The target was a GIY-YIG nuclease family protein from a Candidatus Bathyarchaeota archaeon.

Target sequence: MSEQKIWRLKTLKGVYVLVIQLSKNAEIRVGALGKLPLNKGTHLYVGSAQNGLEKRVERHFIREKRRFWHIDYLLENPATRIVTVFYKKAPKTSECVIAEAIGKRGEAVAGFGCSDCRCRSHLFRIDDYAFLRGFMNESQ

Starting nanobody (VHH), numbered sequentially along the chain: DVQLVESGGGLVQPGGSLRLSCAASESPFSIYYMAWYRQGPGEQRELVAVISDDGRTSYADSVKGRFTISRDNAKNMVYLLMSNLRPEDTAVYYCNRPIFGPWGQGTQVTVSS

Predicted starting complex, target first:
Amino acid sequence: MSEQKIWRLKTLKGVYVLVIQLSKNAEIRVGALGKLPLNKGTHLYVGSAQNGLEKRVERHFIREKRRFWHIDYLLENPATRIVTVFYKKAPKTSECVIAEAIGKRGEAVAGFGCSDCRCRSHLFRIDDYAFLRGFMNESQ
Amino acid sequence: DVQLVESGGGLVQPGGSLRLSCAASESPFSIYYMAWYRQGPGEQRELVAVISDDGRTSYADSVKGRFTISRDNAKNMVYLLMSNLRPEDTAVYYCNRPIFGPWGQGTQVTVSS
């Protein structure tokens, strides 16, 4: 089996939402965004993957890794735990659509994850995420 | 896709050690992240340890320093070496991909004096 065939099997595109529990209040330093105070509780992070949705999501479960995205700075904090993941095969443009839908229900962490889009945020503090089951697949 | 069989559980005294094994019935693990989860009586399944395709690891705080996840890609095996076991480690242990695989039957670990 050639390496090109293996890589083609990993080119699935999609969007995902990480459900993150922060067990205590934290202050995280996020690159150029600076210091961000975050309150304990449930947070939702919206992301996308153009080259392997499964592997992108799995990467978030390794705490010690090279930091590329704002979310990496948050997840390296030991007070965080990924509770569950929602996902959907969809184009990258759906990322901001989902972020905007979450933003109607939650409190945005301004500017988080927005380096290449016009969304207000891709990270939100929110108490109830059950509405995602209406249009996304939940990981078990 | 991948079908997973856990083994190596059993009854062990507090402070003891145990090694769990996870075997694929098909396709190699080598391109996938793999994880161990556990579920105690009346509890939700919780993530215990993760190992990336290139061998990087991450652990739950409750087991850090006591448990070691490893893999042998040539044999399509993932292992969990558990040391200094405590009664609260009693659970059914499952291996899986972190998100995208079916659950097996698991292997029971019981830590009792």

All structures and binding outcomes below were computed predictions rather than measurements.

## Mutant 1: Y32E and Y33H

The Y32E/Y33H mutant was compared with the starting design, the first incumbent, and its predicted binding was far worse. In the binder's CDR1, Tyr33 had rested against target Glu58, Arg59 and Ile62, while Tyr32 had no stable partner. The mutant could not be placed reliably on the target. Losing the Tyr33 ring was a plausible cause, though the substitutions were not separated.

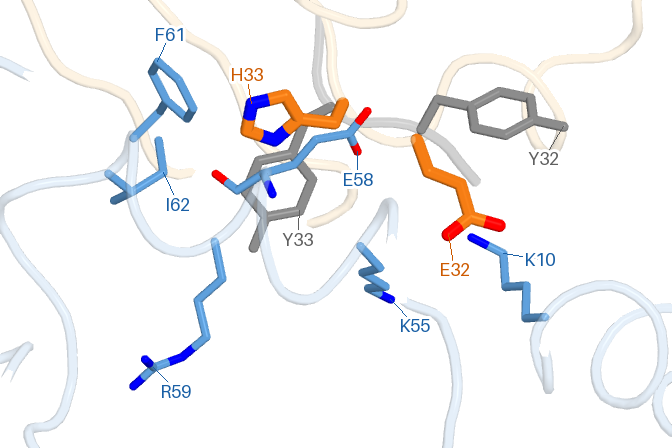
Y32E and Y33H laid onto the earlier pose, with old side chains gray, new ones orange and target residues, including Glu58, Arg59 and Ile62, blue. These views use one predicted model apiece and draw its polar contacts as dashes; the description keeps to bonds found in a majority of the models.

## Mutant 2: P98I

After P98I, predicted affinity was higher, and the mutant became the incumbent. Like the proline, this CDR3 isoleucine lay against the target helix at Glu58 and Phe61. Binder Tyr32 gained contact with target Glu54 and binder Tyr33 a backbone hydrogen bond to target Glu58, although binder Arg97 lost its salt bridge to Glu58. Removing proline's backbone constraint may have let the loops settle more closely.

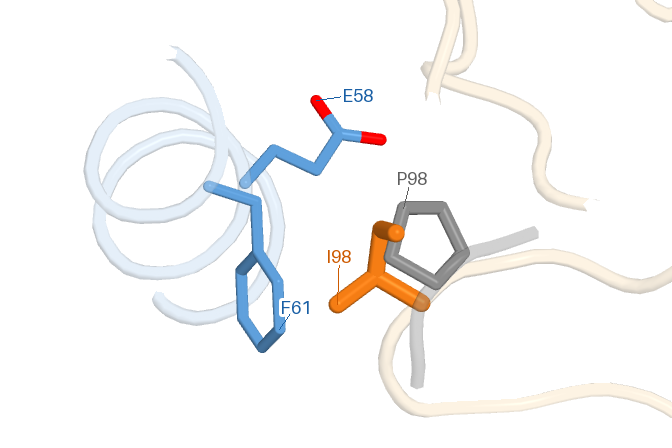
P98I beside target Glu58 and Phe61.

## Mutant 3: S52I

With S52I installed, the nanobody was predicted to be a far inferior binder. The small CDR2 serine had sat against target Ile62, and with isoleucine no dependable binding arrangement emerged. Although Ile62 offered a hydrophobic partner, there was probably too little room for a branched side chain.

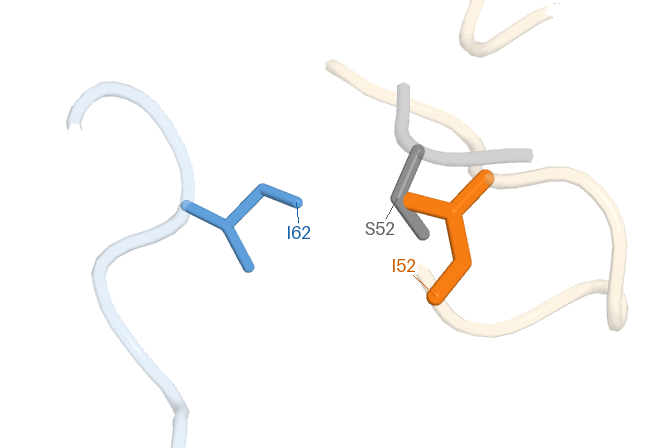
S52I next to target Ile62.

## Mutant 4: N96L and R97Y

The N96L/R97Y mutant was judged against the incumbent, and its modelled binding was worse. In CDR3, Arg97 had formed a salt bridge with target Glu54, hydrogen-bonded to the target's Ile6 backbone and leaned on its Trp7. Tyr97 held no lasting contact, while binder Leu96 settled against target Gln140 and the nanobody shifted. Losing a positive charge beside an acidic helix may have outweighed the new packing.

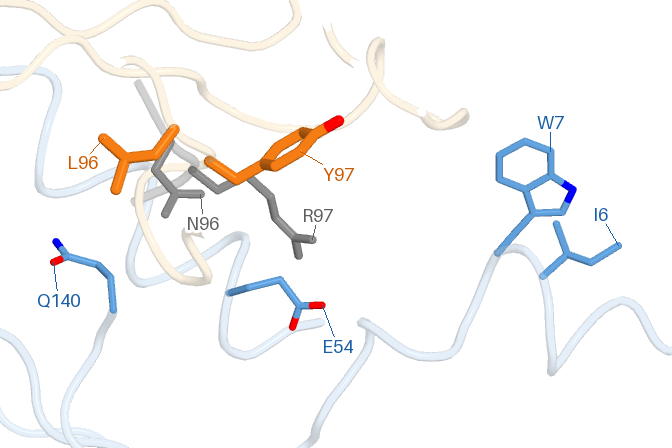
N96L and R97Y with target Ile6, Trp7, Glu54 and Gln140.

## Mutant 5: S52R and T57S

After S52R and T57S, computed affinity was far lower. In CDR2, Ser52 had contacted target Ile62, which binder Thr57 only grazed. The mutant gave no trustworthy complex. As with S52I, crowding at position 52 seemed likely, although a contribution from T57S could not be excluded.

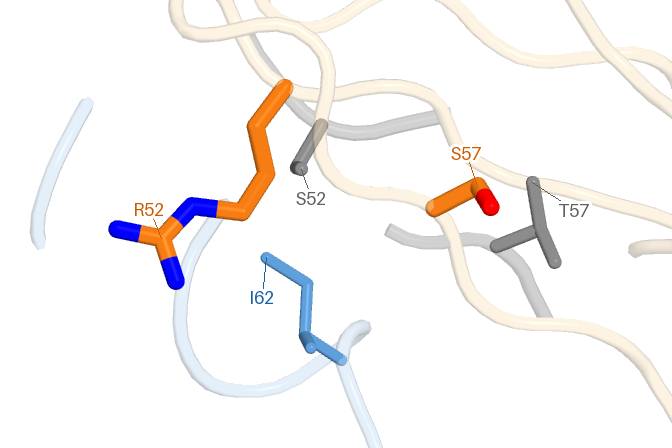
S52R and T57S around target Ile62.

## Mutant 6: F29N

With F29N in place, the nanobody was expected to be a much poorer binder. Phe29 in CDR1 had made no consistent contact with the target, yet the mutant had no well-defined placement. The contacts did not explain this. The aromatic ring may have supported the loop from within, a role poorly suited to polar asparagine.

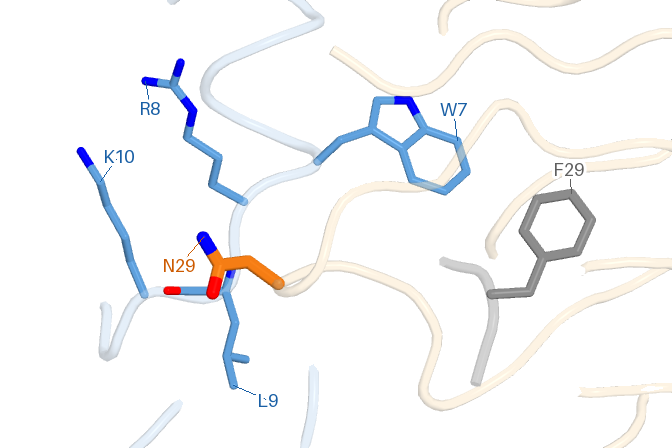
F29N laid onto the earlier pose, with target Trp7, Arg8, Leu9 and Lys10.

## Mutant 7: I31Y and P102Q

The I31Y/P102Q mutant was assessed against the incumbent, and its predicted binding was better, so both substitutions were kept. In CDR1, Ile31 had lacked a regular partner, whereas Tyr31 reached target Lys10 and made a backbone hydrogen bond to target Lys55. In CDR3, Gln102 gave up the proline's contacts with target Glu3 and Trp7. The larger ring may have added useful surface, but the nanobody also moved, and neither substitution could be credited alone.

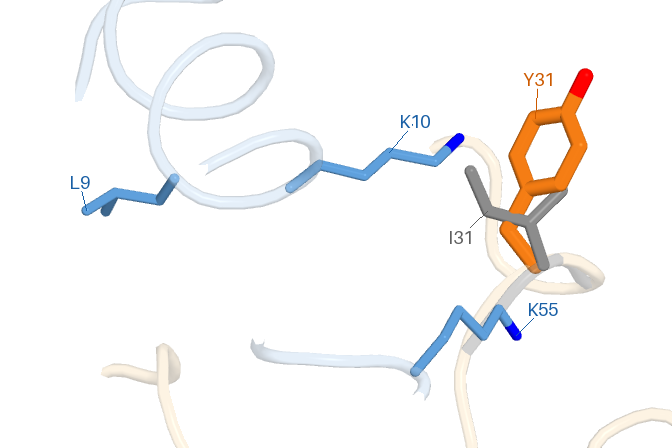
I31Y with target Leu9, Lys10 and Lys55.

## Mutant 8: I99A

After I99A, modelled affinity was higher, and the substitution was carried forward. Ile99 in CDR3 had touched target Glu54, Val57, Tyr87 and Ser139, while alanine only brushed that region. Elsewhere, binder Pro28 and Tyr31 gained contacts with target Lys5 and Ile6 respectively, and binder Arg97 regained its salt bridge to target Glu58, though binder Tyr32 left target Glu54. Trimming one side chain apparently let others fit better.

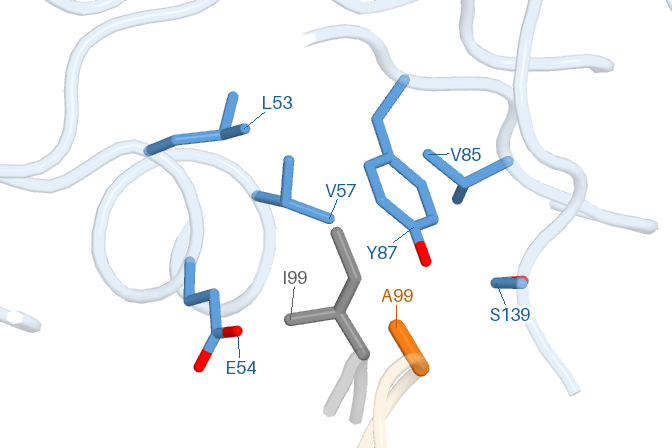
I99A among target residues including Glu54, Val57, Tyr87 and Ser139.

## Mutant 9: Y31I and R56S

With Y31I and R56S installed, the nanobody was predicted to be a far weaker binder. Its Tyr31 had spread across target Ile6, Leu9, Lys10 and Lys55. Isoleucine kept the backbone hydrogen bond to Lys55 but packed only against target Met1 and Leu9. In CDR2, Ser56 lost the arginine's faint contacts with target Glu64 and Lys65. The pattern suggested that a broad ring suited position 31, without ruling out a cost from R56S.

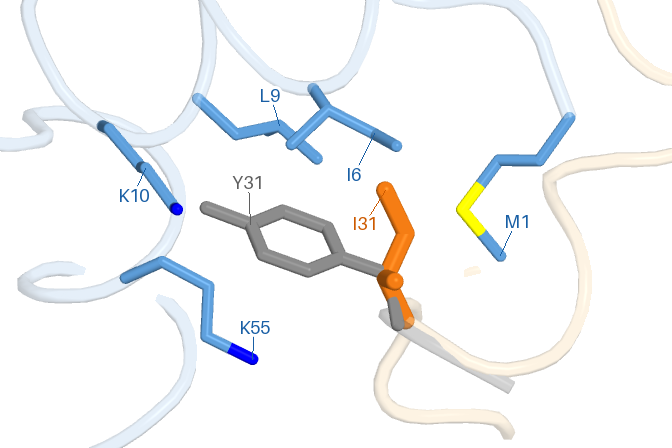
Y31I with target Met1, Ile6, Leu9, Lys10 and Lys55.

## Mutant 10: Y31K and Y32F

The Y31K/Y32F mutant was set against the incumbent, and its computed binding was worse. Binder Lys31 retained the backbone hydrogen bond to target Lys55 but none of the tyrosine's packing, and binder Pro28 came away from target Lys5 and Ile6. Binder Phe32 kept target Leu9 and added Trp7. Lysine was probably a poor replacement for a ring near the target's positively charged Lys10 and Lys55.

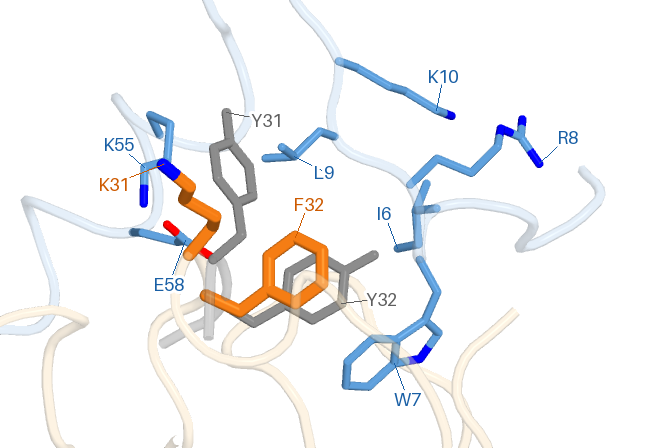
Y31K and Y32F with target residues including Ile6, Trp7, Leu9, Lys10 and Lys55.

## Mutant 11: S52A and I98V

After S52A and I98V, predicted affinity was higher, and this mutant became the incumbent. Both binder positions kept their partners, Ala52 against target Ile62 and Val98 against target Glu58 and Phe61. Binder Arg56 now met target Ile62 and hydrogen-bonded to the target's Glu64 backbone, while the backbones of binder Ala99 and target Gln140 formed a hydrogen bond. Compact nonpolar side chains may have allowed a closer approach, though their separate effects were unknown.

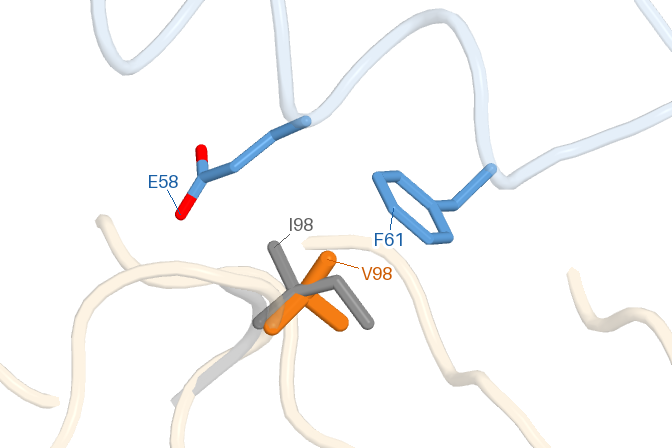
I98V beside target Glu58 and Phe61.

## Mutant 12: Y33Q and N96Y

With Y33Q and N96Y introduced, the nanobody was expected to be a far inferior binder. Its Tyr33 had covered target Glu58, Arg59 and Ile62, whereas its Asn96 had scarcely reached target Gln140. No convincing complex was obtained. Glutamine lacked the flat aromatic face that had lain along the helix, although added bulk at position 96 could also have interfered.

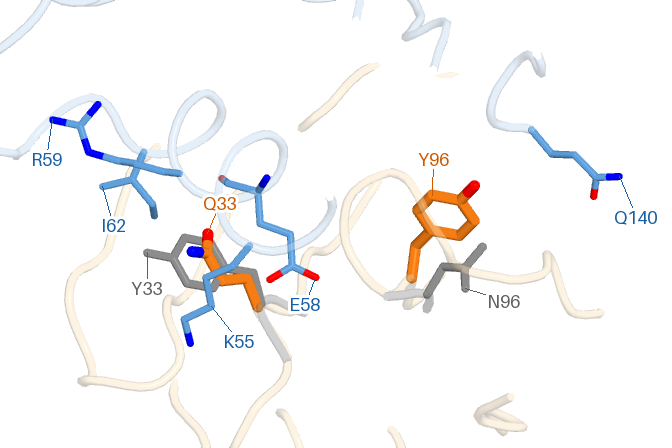
Y33Q and N96Y with target Lys55, Glu58, Arg59, Ile62 and Gln140.

## Mutant 13: V50D and N96S

The V50D/N96S mutant was compared with the incumbent, and its modelled binding was far worse. Val50 in CDR2 had nestled against target Phe61 and Ile62, which aspartate hardly touched. Binder Ser96 gained a hydrogen bond to target Gln140, but binder Tyr33 and Arg56 lost theirs to target Glu58 and Glu64. The likely problem was a carboxylate, which prefers water, facing a hydrophobic patch.

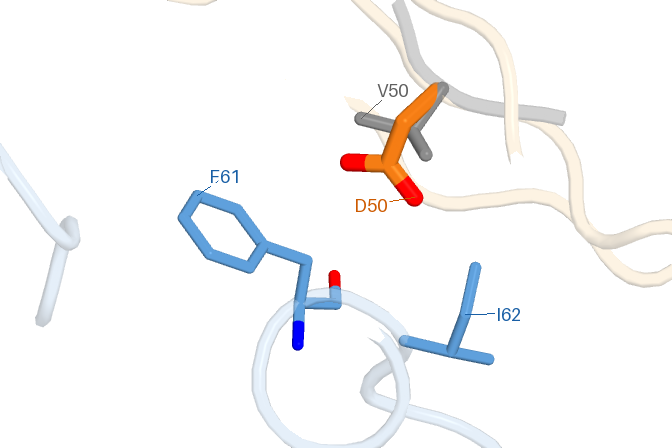
V50D facing target Phe61 and Ile62.

## Mutant 14: T57R

After T57R, computed affinity was about the same, and the incumbent was retained. Threonine and arginine alike only skimmed target Ile62. This CDR2 side chain probably pointed mostly into solvent, where extra length and charge mattered little.

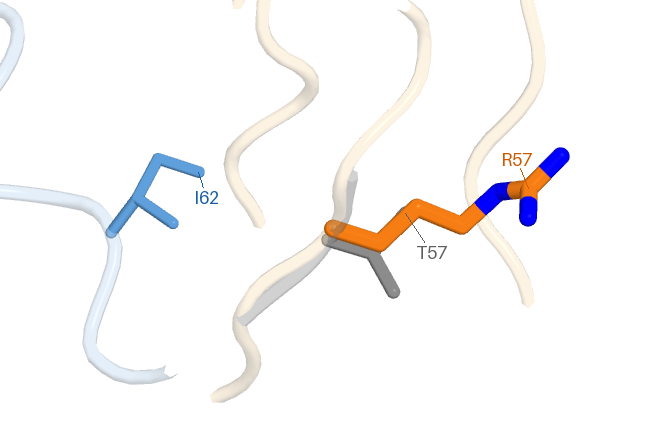
T57R near target Ile62.

## Mutant 15: R97Y and V98I

With R97Y and V98I installed, the nanobody was predicted to be a much weaker binder. Its Arg97 had formed salt bridges with target Glu54 and Glu58, and its Val98 had rested on target Glu58 and Phe61. The mutant's position on the target was uncertain. Earlier incumbents had accommodated Ile98, so suspicion fell mainly on the lost charge pairing, in keeping with mutant 4.

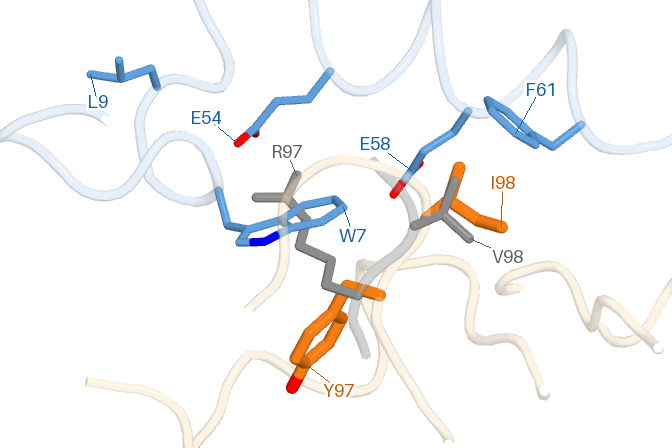
R97Y and V98I with target residues including Glu54, Glu58 and Phe61.

## Mutant 16: Y33I and A99F

The Y33I/A99F mutant was weighed against the incumbent, and its predicted binding was far worse. Binder Ala99 had fitted against target Phe61, with backbone hydrogen bonds to target Ser139 and Gln140, while binder Tyr33 had spanned target Glu58, Arg59 and Ile62. No reliable arrangement was found for the mutant. Crowding at position 99, loss of the ring at position 33, or both could have been responsible.

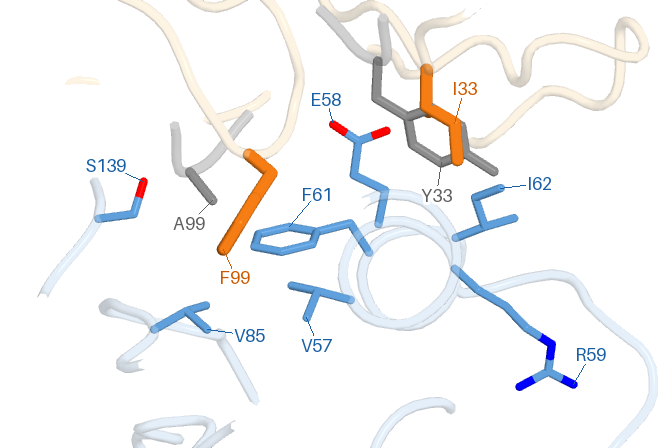
Y33I and A99F with target residues including Glu58, Arg59, Phe61, Ile62 and Ser139.

## Mutant 17: P28W and Y33M

After P28W and Y33M, modelled affinity was far lower. Binder Met33 preserved the contacts with target Glu58 and Ile62 but not Arg59. Also in CDR1, Trp28 kept target Lys5 and exchanged Ile6 for Met1. Hydrogen bonds from binder Tyr37 and Arg56 to target Gln140 and Glu64 disappeared. A flexible methionine may have only partly replaced the ring, and the bulky tryptophan may also have disturbed the fit.

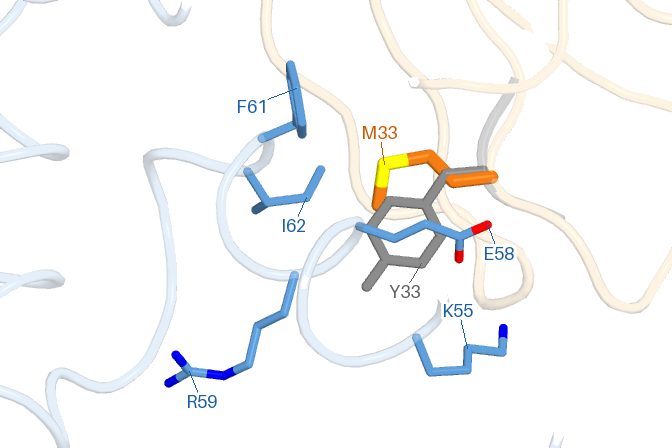
Y33M with target Lys55, Glu58, Arg59, Phe61 and Ile62.

## What the predictions favored

The best design was mutant 11, which differed from the start by I31Y, S52A, P98V, I99A and P102Q. It was predicted to bind far better than the starting nanobody, and its interface was modelled with confidence.

Final sequence: DVQLVESGGGLVQPGGSLRLSCAASESPFSYYYMAWYRQGPGEQRELVAVIADDGRTSYADSVKGRFTISRDNAKNMVYLLMSNLRPEDTAVYYCNRVAFGQWGQGTQVTVSS

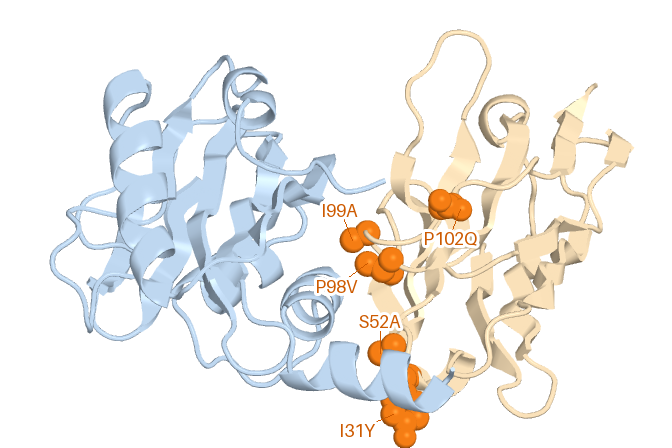
The whole final complex, with the target pale blue, the binder pale orange and side chains that differ from the start as orange spheres.

The predictions favored a compact nonpolar surface over target Phe61 and Ile62, supplied by binder Leu47, Val50, Ala52, Val98 and Ala99. They also favored tyrosine at binder position 33, across target Glu58, Arg59 and Ile62, and at position 31, against target Ile6 and Leu9. Every mutant that replaced Tyr33 fared far worse, although each carried a second substitution.

Complementary charges surrounded this core. Binder Arg97 paired with target Glu54 and Glu58, while binder Glu26 and Asp53, never varied, paired with target Lys5 and Lys55. Hydrogen bonds secured the edges, from binder Arg56 and Ser58 to the target backbone at Glu64 and Arg63, and from binder Tyr37, Ala99 and Trp103 to target Gln140.

The predictions argued against bulk at binder positions 52 and 99, an acidic side chain at 50, and removal of the rings at 31 and 33 or the charge at 97, with much of that evidence coming from paired substitutions. They also favored keeping binder Phe29, even though it made no stable contact with the target.